The target, a DUF3244 domain-containing protein from a Flavobacteriaceae bacterium: MKKLLLIGFIFFAVISSGFSKSGLTIPVNQTFILGELNAKNYSAEFANVSEFKVLITIQSKTSAQILNELELQPNQKIKLFISKDEIAYFKNDNEQVVKVSLDLNKGVEGMRYIKEK

The starting design, a 72-residue minibinder: DRIDRIIDETFSLFDQALDYIDKSEADDAAEVKKEVLAYKHKVTNALNQPGITEDQAKEVRSEVSAMLSQIQ

This is the structural model for those sequences.
């Protein structure tokens, strides 16, 4: 019997609840961008309140390297810590509009949408 | 929610470590920051795993605390 060795990482939390709650609607074939102009580290809670997955990519501002890729499944809630040196992208590649509840622990600069293709 | 609280404490540890690194004048500060950010993503992915238990989340918090304390 083999045991899966999970390396000595990991686990932690505590929050401060966000003082900025909003509903985010992402149109078909668009990407919402969070934190492009932001100068502070922040945490964010995302809840996918639609029937379709949302693709999340975390990218370095300076190198453009993709640092993380996640899928936010229907009805899934996740919490991310996003540094001031990172940008978060929320891509809707579905045939329908998707909706994400967004709860930030502080104000975040640089929210916008881009159209893919 | 106890797991939610554990996640936020972990994020606070990363915030403090990254702030410390940003204020550092060490020659290796940029490389250390890159390593901390990579570690942060692994931690975040683990904490968001479906079905995570409180004990598992506490183990992560403990490991993160020990790891990041070395940066001082």
């Amino acid at each position: 019997m083999k045991k899966l060795l999970l390396i000595g990482f990991i686990f932690f939390a505590v929050i401060s609840s966000g003082f900025s709650k909003s509903g985010l609607t992402i149109p078909v074939n668009q990407t919402f961008i969070l934190g492009e102009l932001n100068a502070k580290n922040y945490s964010a809670e995302f809840a996918n309140v639609s029937e379709f997955k949302v693709l999340i990519t975390i990218q370095s501002k300076t190198s453009a390297q993709i640092l993380n890729e996640l899928e936010l499944q229907p009805n899934q809630k996740i919490k991310l810590f996003i540094s001031k040196d990172e940008i978060a992208y929320f891509k809707n590649d579905n045939e329908q509009v998707v909706k994400v509840s967004l709860d930030l622990n502080k104000g975040v600069e640089g929210m916008r949408y881009i159209k893919e293709k | 929610d106890r797991i939610d609280r554990i996640i936020d404490e972990t994020f606070s540890l990363f915030d403090q470590a990254l702030d410390y690194i940003d204020k550092s004048e060490a020659d290796d500060a940029a490389e250390v920051k890159k390593e901390v950010l990579a570690y942060k993503h692994k931690v975040t992915n683990a904490l968001n795993q479906p079905g995570i238990t409180e004990d598992q989340a506490k183990e992560v918090r403990s490991e993160v605390s020990a790891m990041l304390s070395q940066i001082q």

The site is mostly made of strands. It centers on the target's Ile78, Lys79, Leu80 and Phe81, with Ile58, Leu67 and Asn68 alongside and the charged Lys84, Asp85 and Glu86 at one end. Helix 1 of the binder lays Phe11, Phe14, Asp15 and Leu18 against the target's Phe81, while helix 2 contributes Lys33, Lys40, His41, Thr44, Asn45 and Asn48.

All structures and binding outcomes here come from a model, and none has been measured. Each design is made by mutating the best binder so far, the incumbent, and is compared with it.

What does Ser12Glu, in helix 1, do to the starting design? Predicted affinity increases greatly, and this design becomes the incumbent. Neither serine nor glutamate keeps a steady contact with the target, although the binder shifts its position. Glutamate suits a helix better than serine and may stabilize helix 1, but the contacts do not explain the gain.

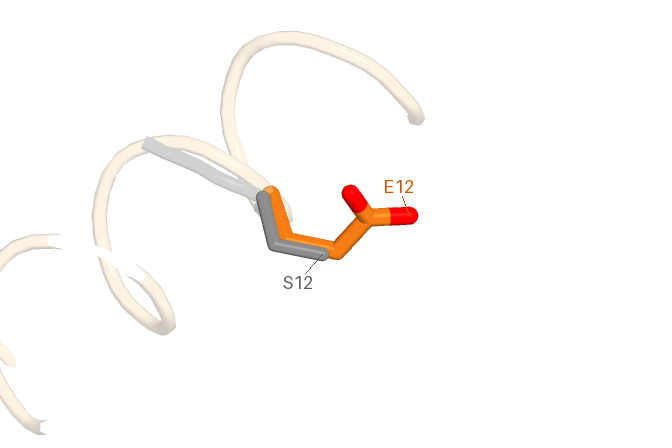
Ser12Glu, with no target residue near enough to draw; close-ups show the old side chain in gray, the new in orange and target residues in blue. These views use one predicted model apiece and draw its polar contacts as dashes; the discussion ignores those that don't recur across predictions.

With Glu12 carried forward, how does Thr44Ile in helix 2 fare? It is strongly disfavored by the calculation. Thr44 rests against the target's Leu80, and isoleucine offers that hydrophobic neighbor more carbon in place of a hydroxyl. Despite the apparent match, the model cannot place this binder with confidence, so there are no reliable new contacts to inspect.

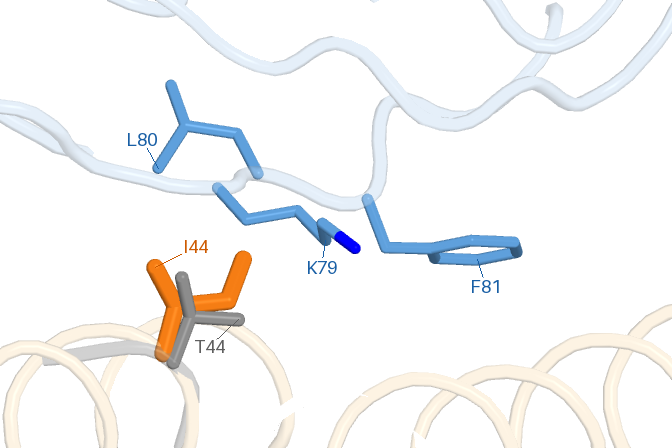
Thr44Ile overlaid on the earlier pose, beside the target's Lys79, Leu80 and Phe81.

What follows from Arg2Glu, a charge reversal at the start of helix 1? The predicted effect is strongly negative. Arg2 has no lasting contact with the target, yet the mutant has no dependable binding arrangement. Altered overall charge might matter, but no lost interaction accounts for the result.

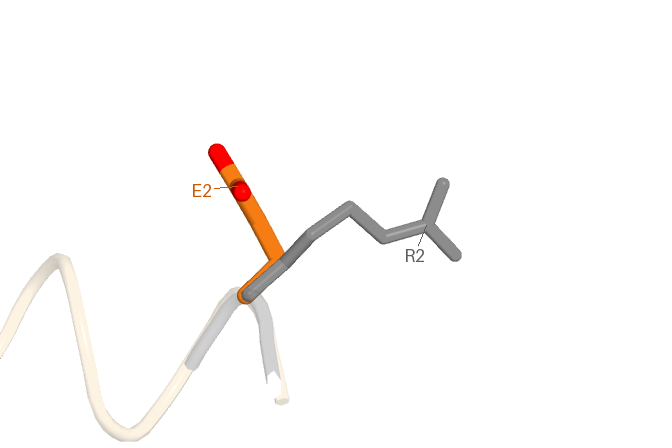
Arg2Glu overlaid on the earlier pose, with no target residue nearby.

How does the binder respond to Val43Ala in helix 2? This mutation is predicted to weaken binding sharply. Val43 makes no steady target contact, but with alanine the docking becomes uncertain. The smaller side chain may leave a gap in the binder's own packing.

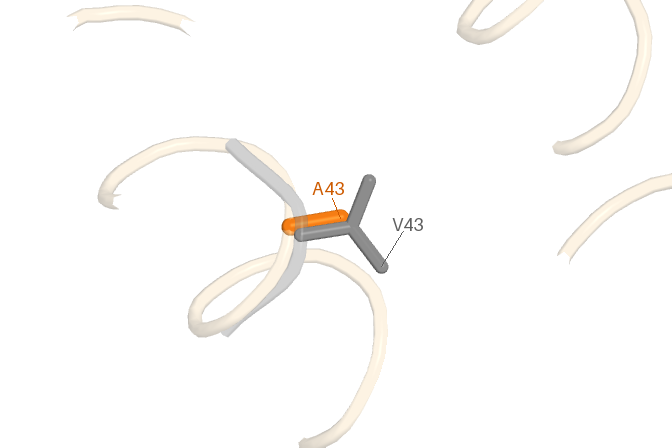
Val43Ala overlaid on the earlier pose, with no target residue close enough to show.

What happens when Asp19Glu, Leu37Lys and Asn45Lys come together? Predicted affinity decreases greatly. In the incumbent, Asp19 lies off the interface, Leu37 grazes the target's Ser83 and Glu86, and Asn45 hydrogen-bonds to the target's Asn68. A long, charged lysine may not reproduce that short amide's bond, but no clear complex emerges and no one mutation can be blamed.

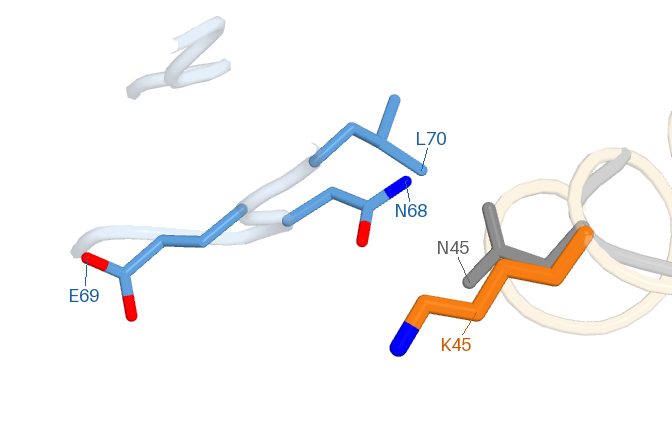
Asn45Lys overlaid on the earlier pose, near the target's Asn68, Glu69 and Leu70.

What is the effect of Asp8Gln, Phe14Ala and Leu37Ala? The set is predicted to be highly deleterious. Glutamine lacks the charge that pairs Asp8 with the target's Lys79, while the alanines remove the ring lying against the target's Phe81 and trim the rim of the interface. Any of these could contribute to the model's failure to settle on a placement.

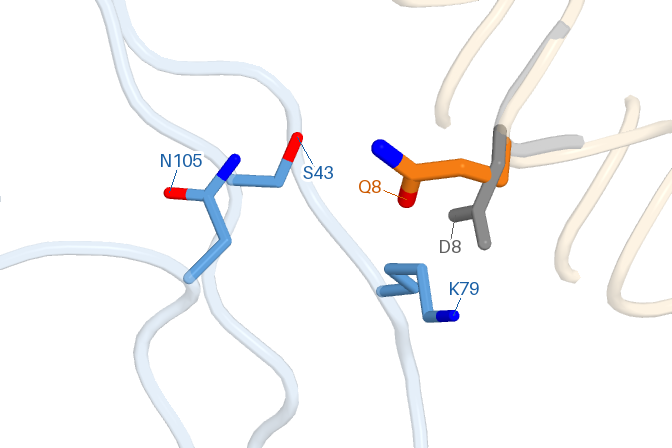
Asp8Gln overlaid on the earlier pose, with the target's Ser43, Lys79 and Asn105.

And Ala46Ile, in helix 2? The calculation disfavors it heavily. Ala46 does not engage the target, so contacts cannot explain why the mutant docks unreliably. Isoleucine is bulkier and less helix-friendly than alanine, and may disturb the binder itself.

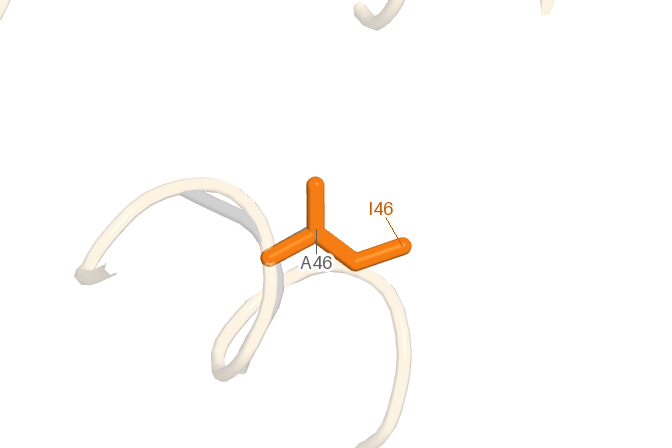
Ala46Ile overlaid on the earlier pose, with no target residue within range.

How does a design with Asp22Gln, Lys40Pro and Asn45Ser compare? Its predicted affinity is far lower. Gln22 only brushes the target's Lys84, where aspartate forms a salt bridge. Pro40 still touches the target's Phe81 but gives up lysine's hydrogen bond to that residue's backbone and its salt bridge to Glu86. Ser45 loses the bond to the target's Asn68.

Elsewhere, the binder's Phe11 gains contact with the target's Ser43, but the links from Asp4 to the target's Lys79 and from His41 to the target's Asn68 disappear. These combined polar losses, perhaps with proline straining helix 2, plausibly explain the drop.

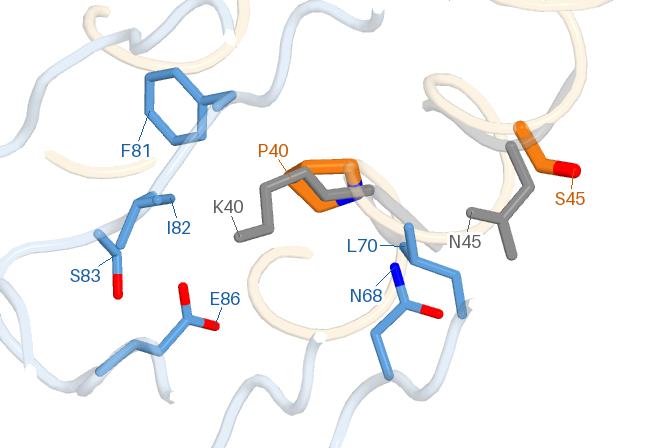
Lys40Pro and Asn45Ser, with target residues including Asn68, Phe81 and Glu86.

What do Thr10Ile, Asp22Ser and His41Ser do together? They are predicted to weaken binding greatly. Thr10 is not a contact, but Asp22 pairs with the target's Lys84, and His41 lies against the target's Ile58, Leu67 and Asn68 while hydrogen-bonding to Asn68 and Glu86. Small, neutral serines probably cannot fill either role, though the modelled complex is too uncertain to show this.

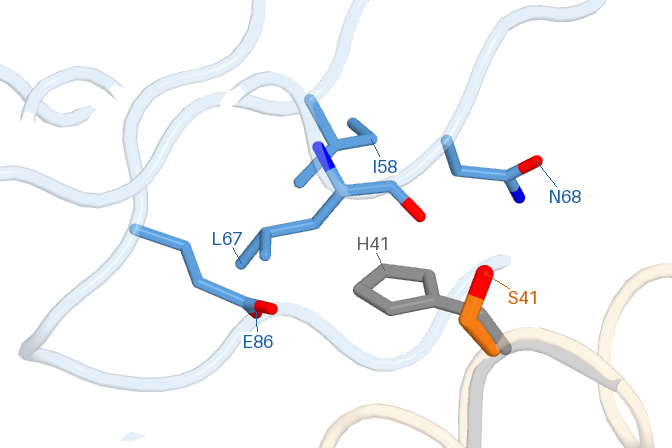
His41Ser overlaid on the earlier pose, facing the target's Ile58, Leu67, Asn68 and Glu86.

What about Asp4Ile, Leu18Glu and Asp22Asn, all in helix 1? The predicted effect is again strongly negative, and the binder finds no convincing position. The mutations remove acids paired with the target's Lys79 and Lys84, and put a charge where leucine covers the target's Phe81. Any relief from repulsion by the target's nearby Glu45 and Asp85 apparently fails to compensate.

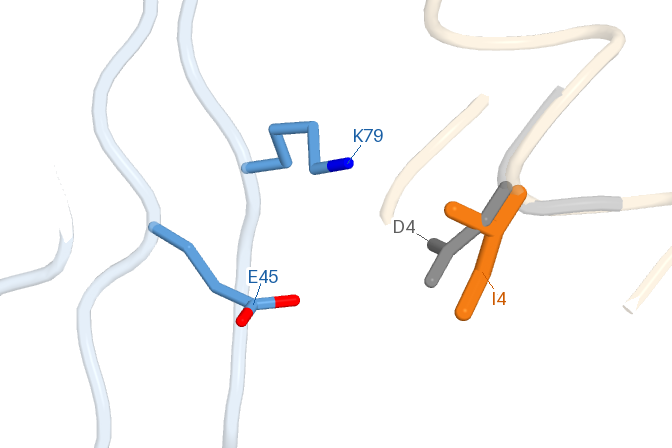
Asp4Ile overlaid on the earlier pose, near the target's Glu45 and Lys79.

Where do the hydrophobic exchanges Phe14Leu, Leu18Ile and Leu37Phe lead? Predicted affinity decreases steeply. Phe14 and Leu18 both rest on the target's Phe81, and Leu37 sits at the periphery. The replacements are all nonpolar, yet no trustworthy complex results, suggesting that shape matters at one or more of these positions.

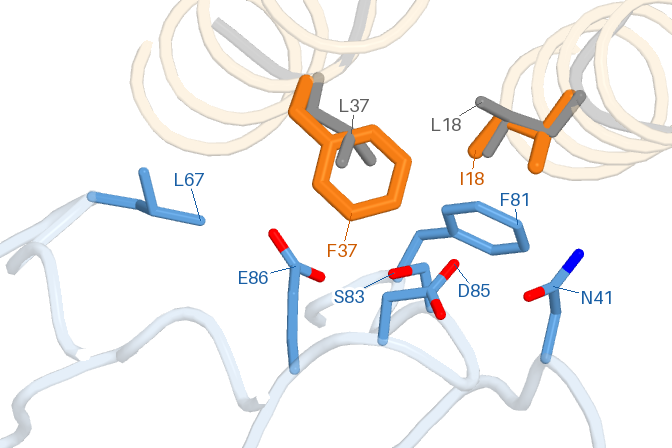
Leu37Phe and Leu18Ile overlaid on the earlier pose, with target residues including Leu67, Phe81 and Glu86.

How does Asn48His, in helix 2, fare? It is predicted to be very deleterious. Asn48 leans on the target's Ile78 and hydrogen-bonds to the backbone of Lys79. Histidine can also form hydrogen bonds, but its ring may not fit the geometry that a fixed strand backbone demands, and the binder's placement becomes doubtful.

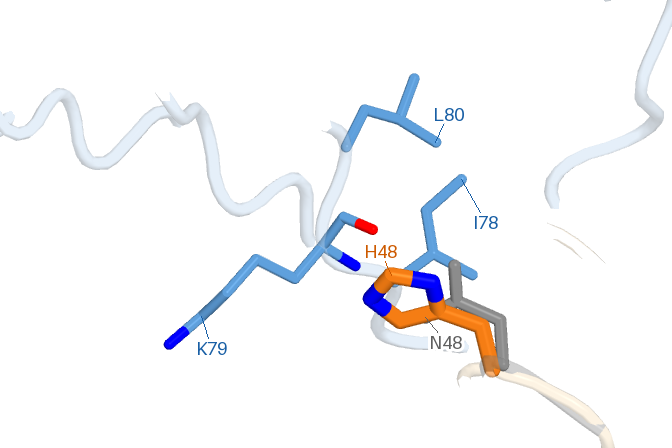
Asn48His overlaid on the earlier pose, beside the target's Ile78, Lys79 and Leu80.

What does Asp4Phe do? The calculation strongly disfavors it and yields no reliable docking. Asp4 forms a salt bridge with the target's Lys79 while lying near the like-charged Glu45. Phenylalanine can make neither the attraction nor the repulsion, so the bridge may be the more important, or a large nonpolar ring may simply suit this charged spot poorly.

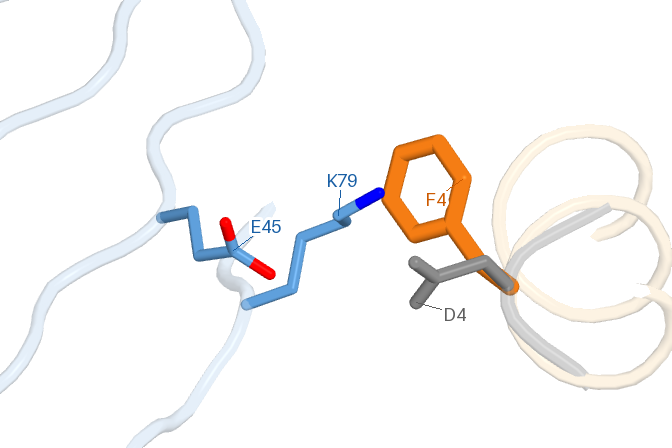
Asp4Phe overlaid on the earlier pose, next to the target's Glu45 and Lys79.

What happens with Leu37Lys by itself? It is predicted to weaken binding considerably. Leucine only skims the target's Ser83 and Glu86, whereas lysine forms a salt bridge with Asp85 and presses against Glu86. However, the binder shifts, and its His41 loses the hydrogen bond to the target's Asn68. A new charge pair need not improve the whole interface, and leucine may also support the binder's own packing.

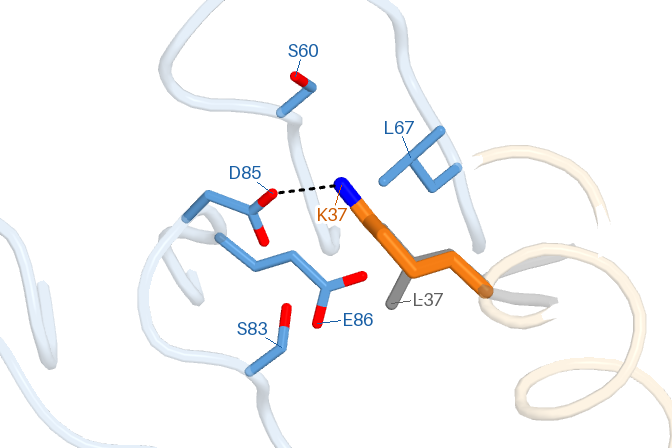
Leu37Lys, with target residues including Ser83, Asp85 and Glu86.

How do Leu18Phe, Asp22Gln and Lys40Tyr perform as a set? Their predicted effect is large and negative. Leu18 and Lys40 both touch the target's Phe81, so rings at both positions could crowd it. The charges that pair with the target's Lys84 and Glu86 also go. With no well-defined complex, these possibilities cannot be separated.

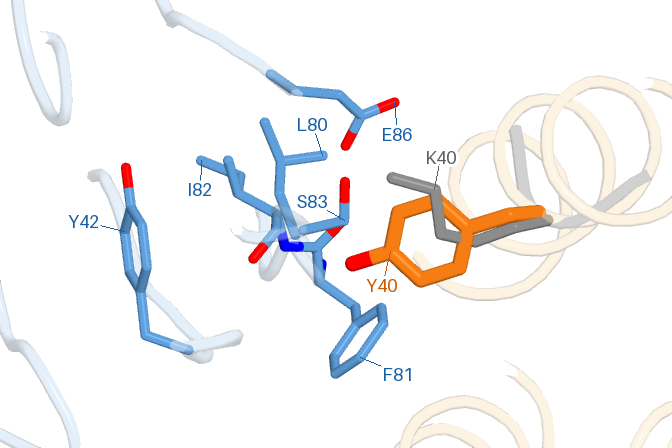
Lys40Tyr overlaid on the earlier pose, with target residues including Phe81 and Glu86.

What comes of Phe11Tyr, Leu18Phe and His41Leu? Predicted affinity falls a long way, and the binding geometry is unresolved. Phe11 spans the target's Lys79, Leu80 and Phe81, and both helix 1 mutations add bulk at this central patch. Leucine at position 41 could suit the target's Ile58 and Leu67, but cannot supply histidine's hydrogen bonds to Asn68 and Glu86.

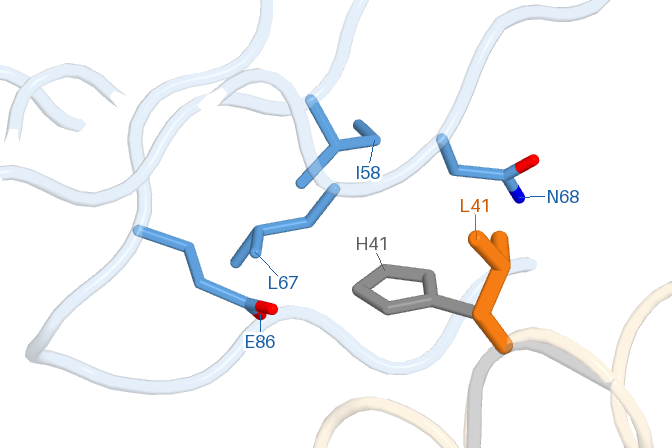
His41Leu overlaid on the earlier pose, near the target's Ile58, Leu67, Asn68 and Glu86.

What is the result of Phe14Tyr, Lys40Glu and His41Tyr? The design is heavily disfavored by the calculation. Glutamate puts a negative charge where Lys40 pairs with the target's Glu86, making repulsion a plausible cause. The tyrosines also enlarge side chains that meet the target's Phe81 and Leu67, and the model offers no firm placement to distinguish these effects.

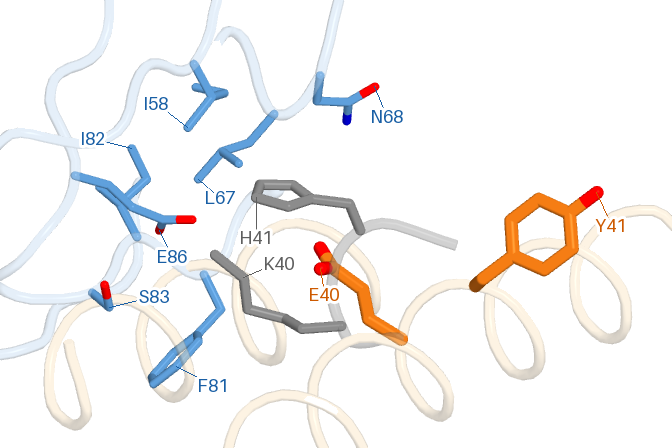
His41Tyr and Lys40Glu overlaid on the earlier pose, with target residues including Leu67, Phe81 and Glu86.

How does the binder fare with Phe11Tyr, Leu37Trp and His41Tyr? They are predicted to be strongly deleterious together. Tyr11 keeps phenylalanine's packing and adds a hydrogen bond to the backbone of the target's Lys79, while Trp37 reaches the target's Leu67 and Asp85. Tyr41 retains histidine's packing and its bond to the target's Glu86.

The binder moves, though, and neither residue 41 nor Asn45 now hydrogen-bonds to the target's Asn68. The larger rings may gain local contact at the expense of the overall fit.

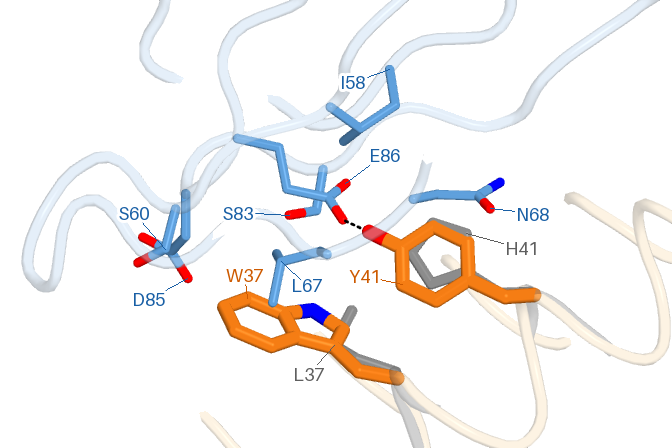
His41Tyr and Leu37Trp, with the old binder overlaid on the new pose and target residues including Leu67, Asn68 and Glu86.

What do Asp27Glu, Lys40Ile and Thr44Ile do in combination? Predicted affinity increases, and this design becomes the incumbent. Residue 27, in a loop, has no steady target contact before or after. Ile40 keeps lysine's contact with the target's Phe81 without its hydrogen bond or salt bridge, and Ile44 touches both Leu80 and Phe81 of the target, where threonine meets only Leu80. As the binder shifts, Phe11 reaches the target's Ser43, and His41 packs against the target's Glu86 but loses its bond to Asn68.

The isoleucines, one helical turn apart, may form a continuous hydrophobic surface over the target's Phe81. Since Thr44Ile alone is strongly disfavored, its effect depends on the accompanying mutations, and none of the three can take sole credit.

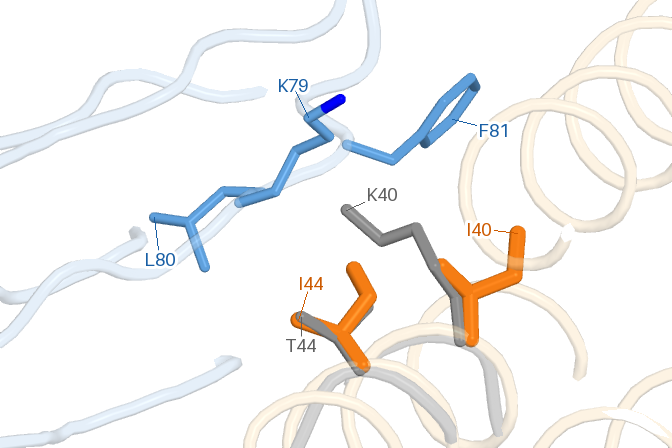
Lys40Ile and Thr44Ile by the target's Lys79, Leu80 and Phe81, with the old binder overlaid on the new pose.

This design is the best overall, carrying Ser12Glu, Asp27Glu, Lys40Ile and Thr44Ile. Its interface is modelled with confidence, and it is predicted to bind far better than the starting design.

Its sequence: DRIDRIIDETFELFDQALDYIDKSEAEDAAEVKKEVLAYIHKVINALNQPGITEDQAKEVRSEVSAMLSQIQ

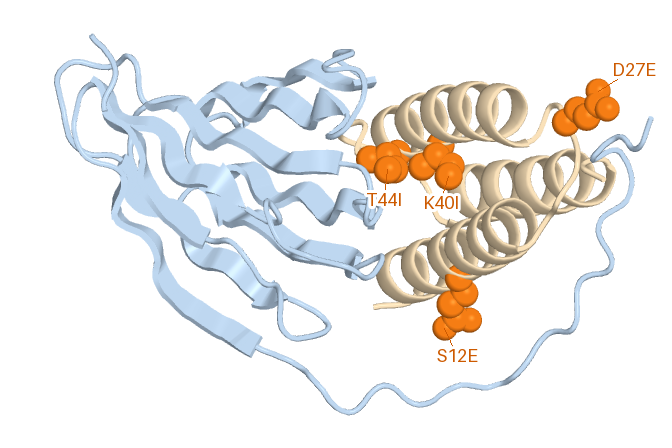
The final complex, with the target in pale blue, the binder in pale orange and side chains that differ from the start as orange spheres.

For this target, the predictions favor a close hydrophobic fit around its Leu80 and Phe81, supplied by the binder's Phe11, Phe14, Leu18, Ile40 and Ile44. The isoleucines are supported only as a pair and alongside Glu27. Away from the interface, glutamate is favored at position 12.

Around that center, the preferred binder keeps the acids Asp4 and Asp8 for the target's Lys79, Asp22 for its Lys84, and the basic Lys33 for its Asp85. Compact polar side chains provide hydrogen bonds: Asp15 to the target's Asn41, Asn45 to its Asn68, and Asn48 to its Lys79 backbone. His41 combines packing on the target's Ile58 and Leu67 with a bond to its Glu86. Many of these positions are changed only in groups or not at all, so their individual importance remains uncertain.

The calculations argue against phenylalanine at binder position 4, lysine at 37, histidine at 48, and the tested combinations that enlarge interface side chains or strip several polar contacts at once. They also disfavor Arg2Glu, Val43Ala and Ala46Ile, so a position that does not touch the target is not necessarily free to change.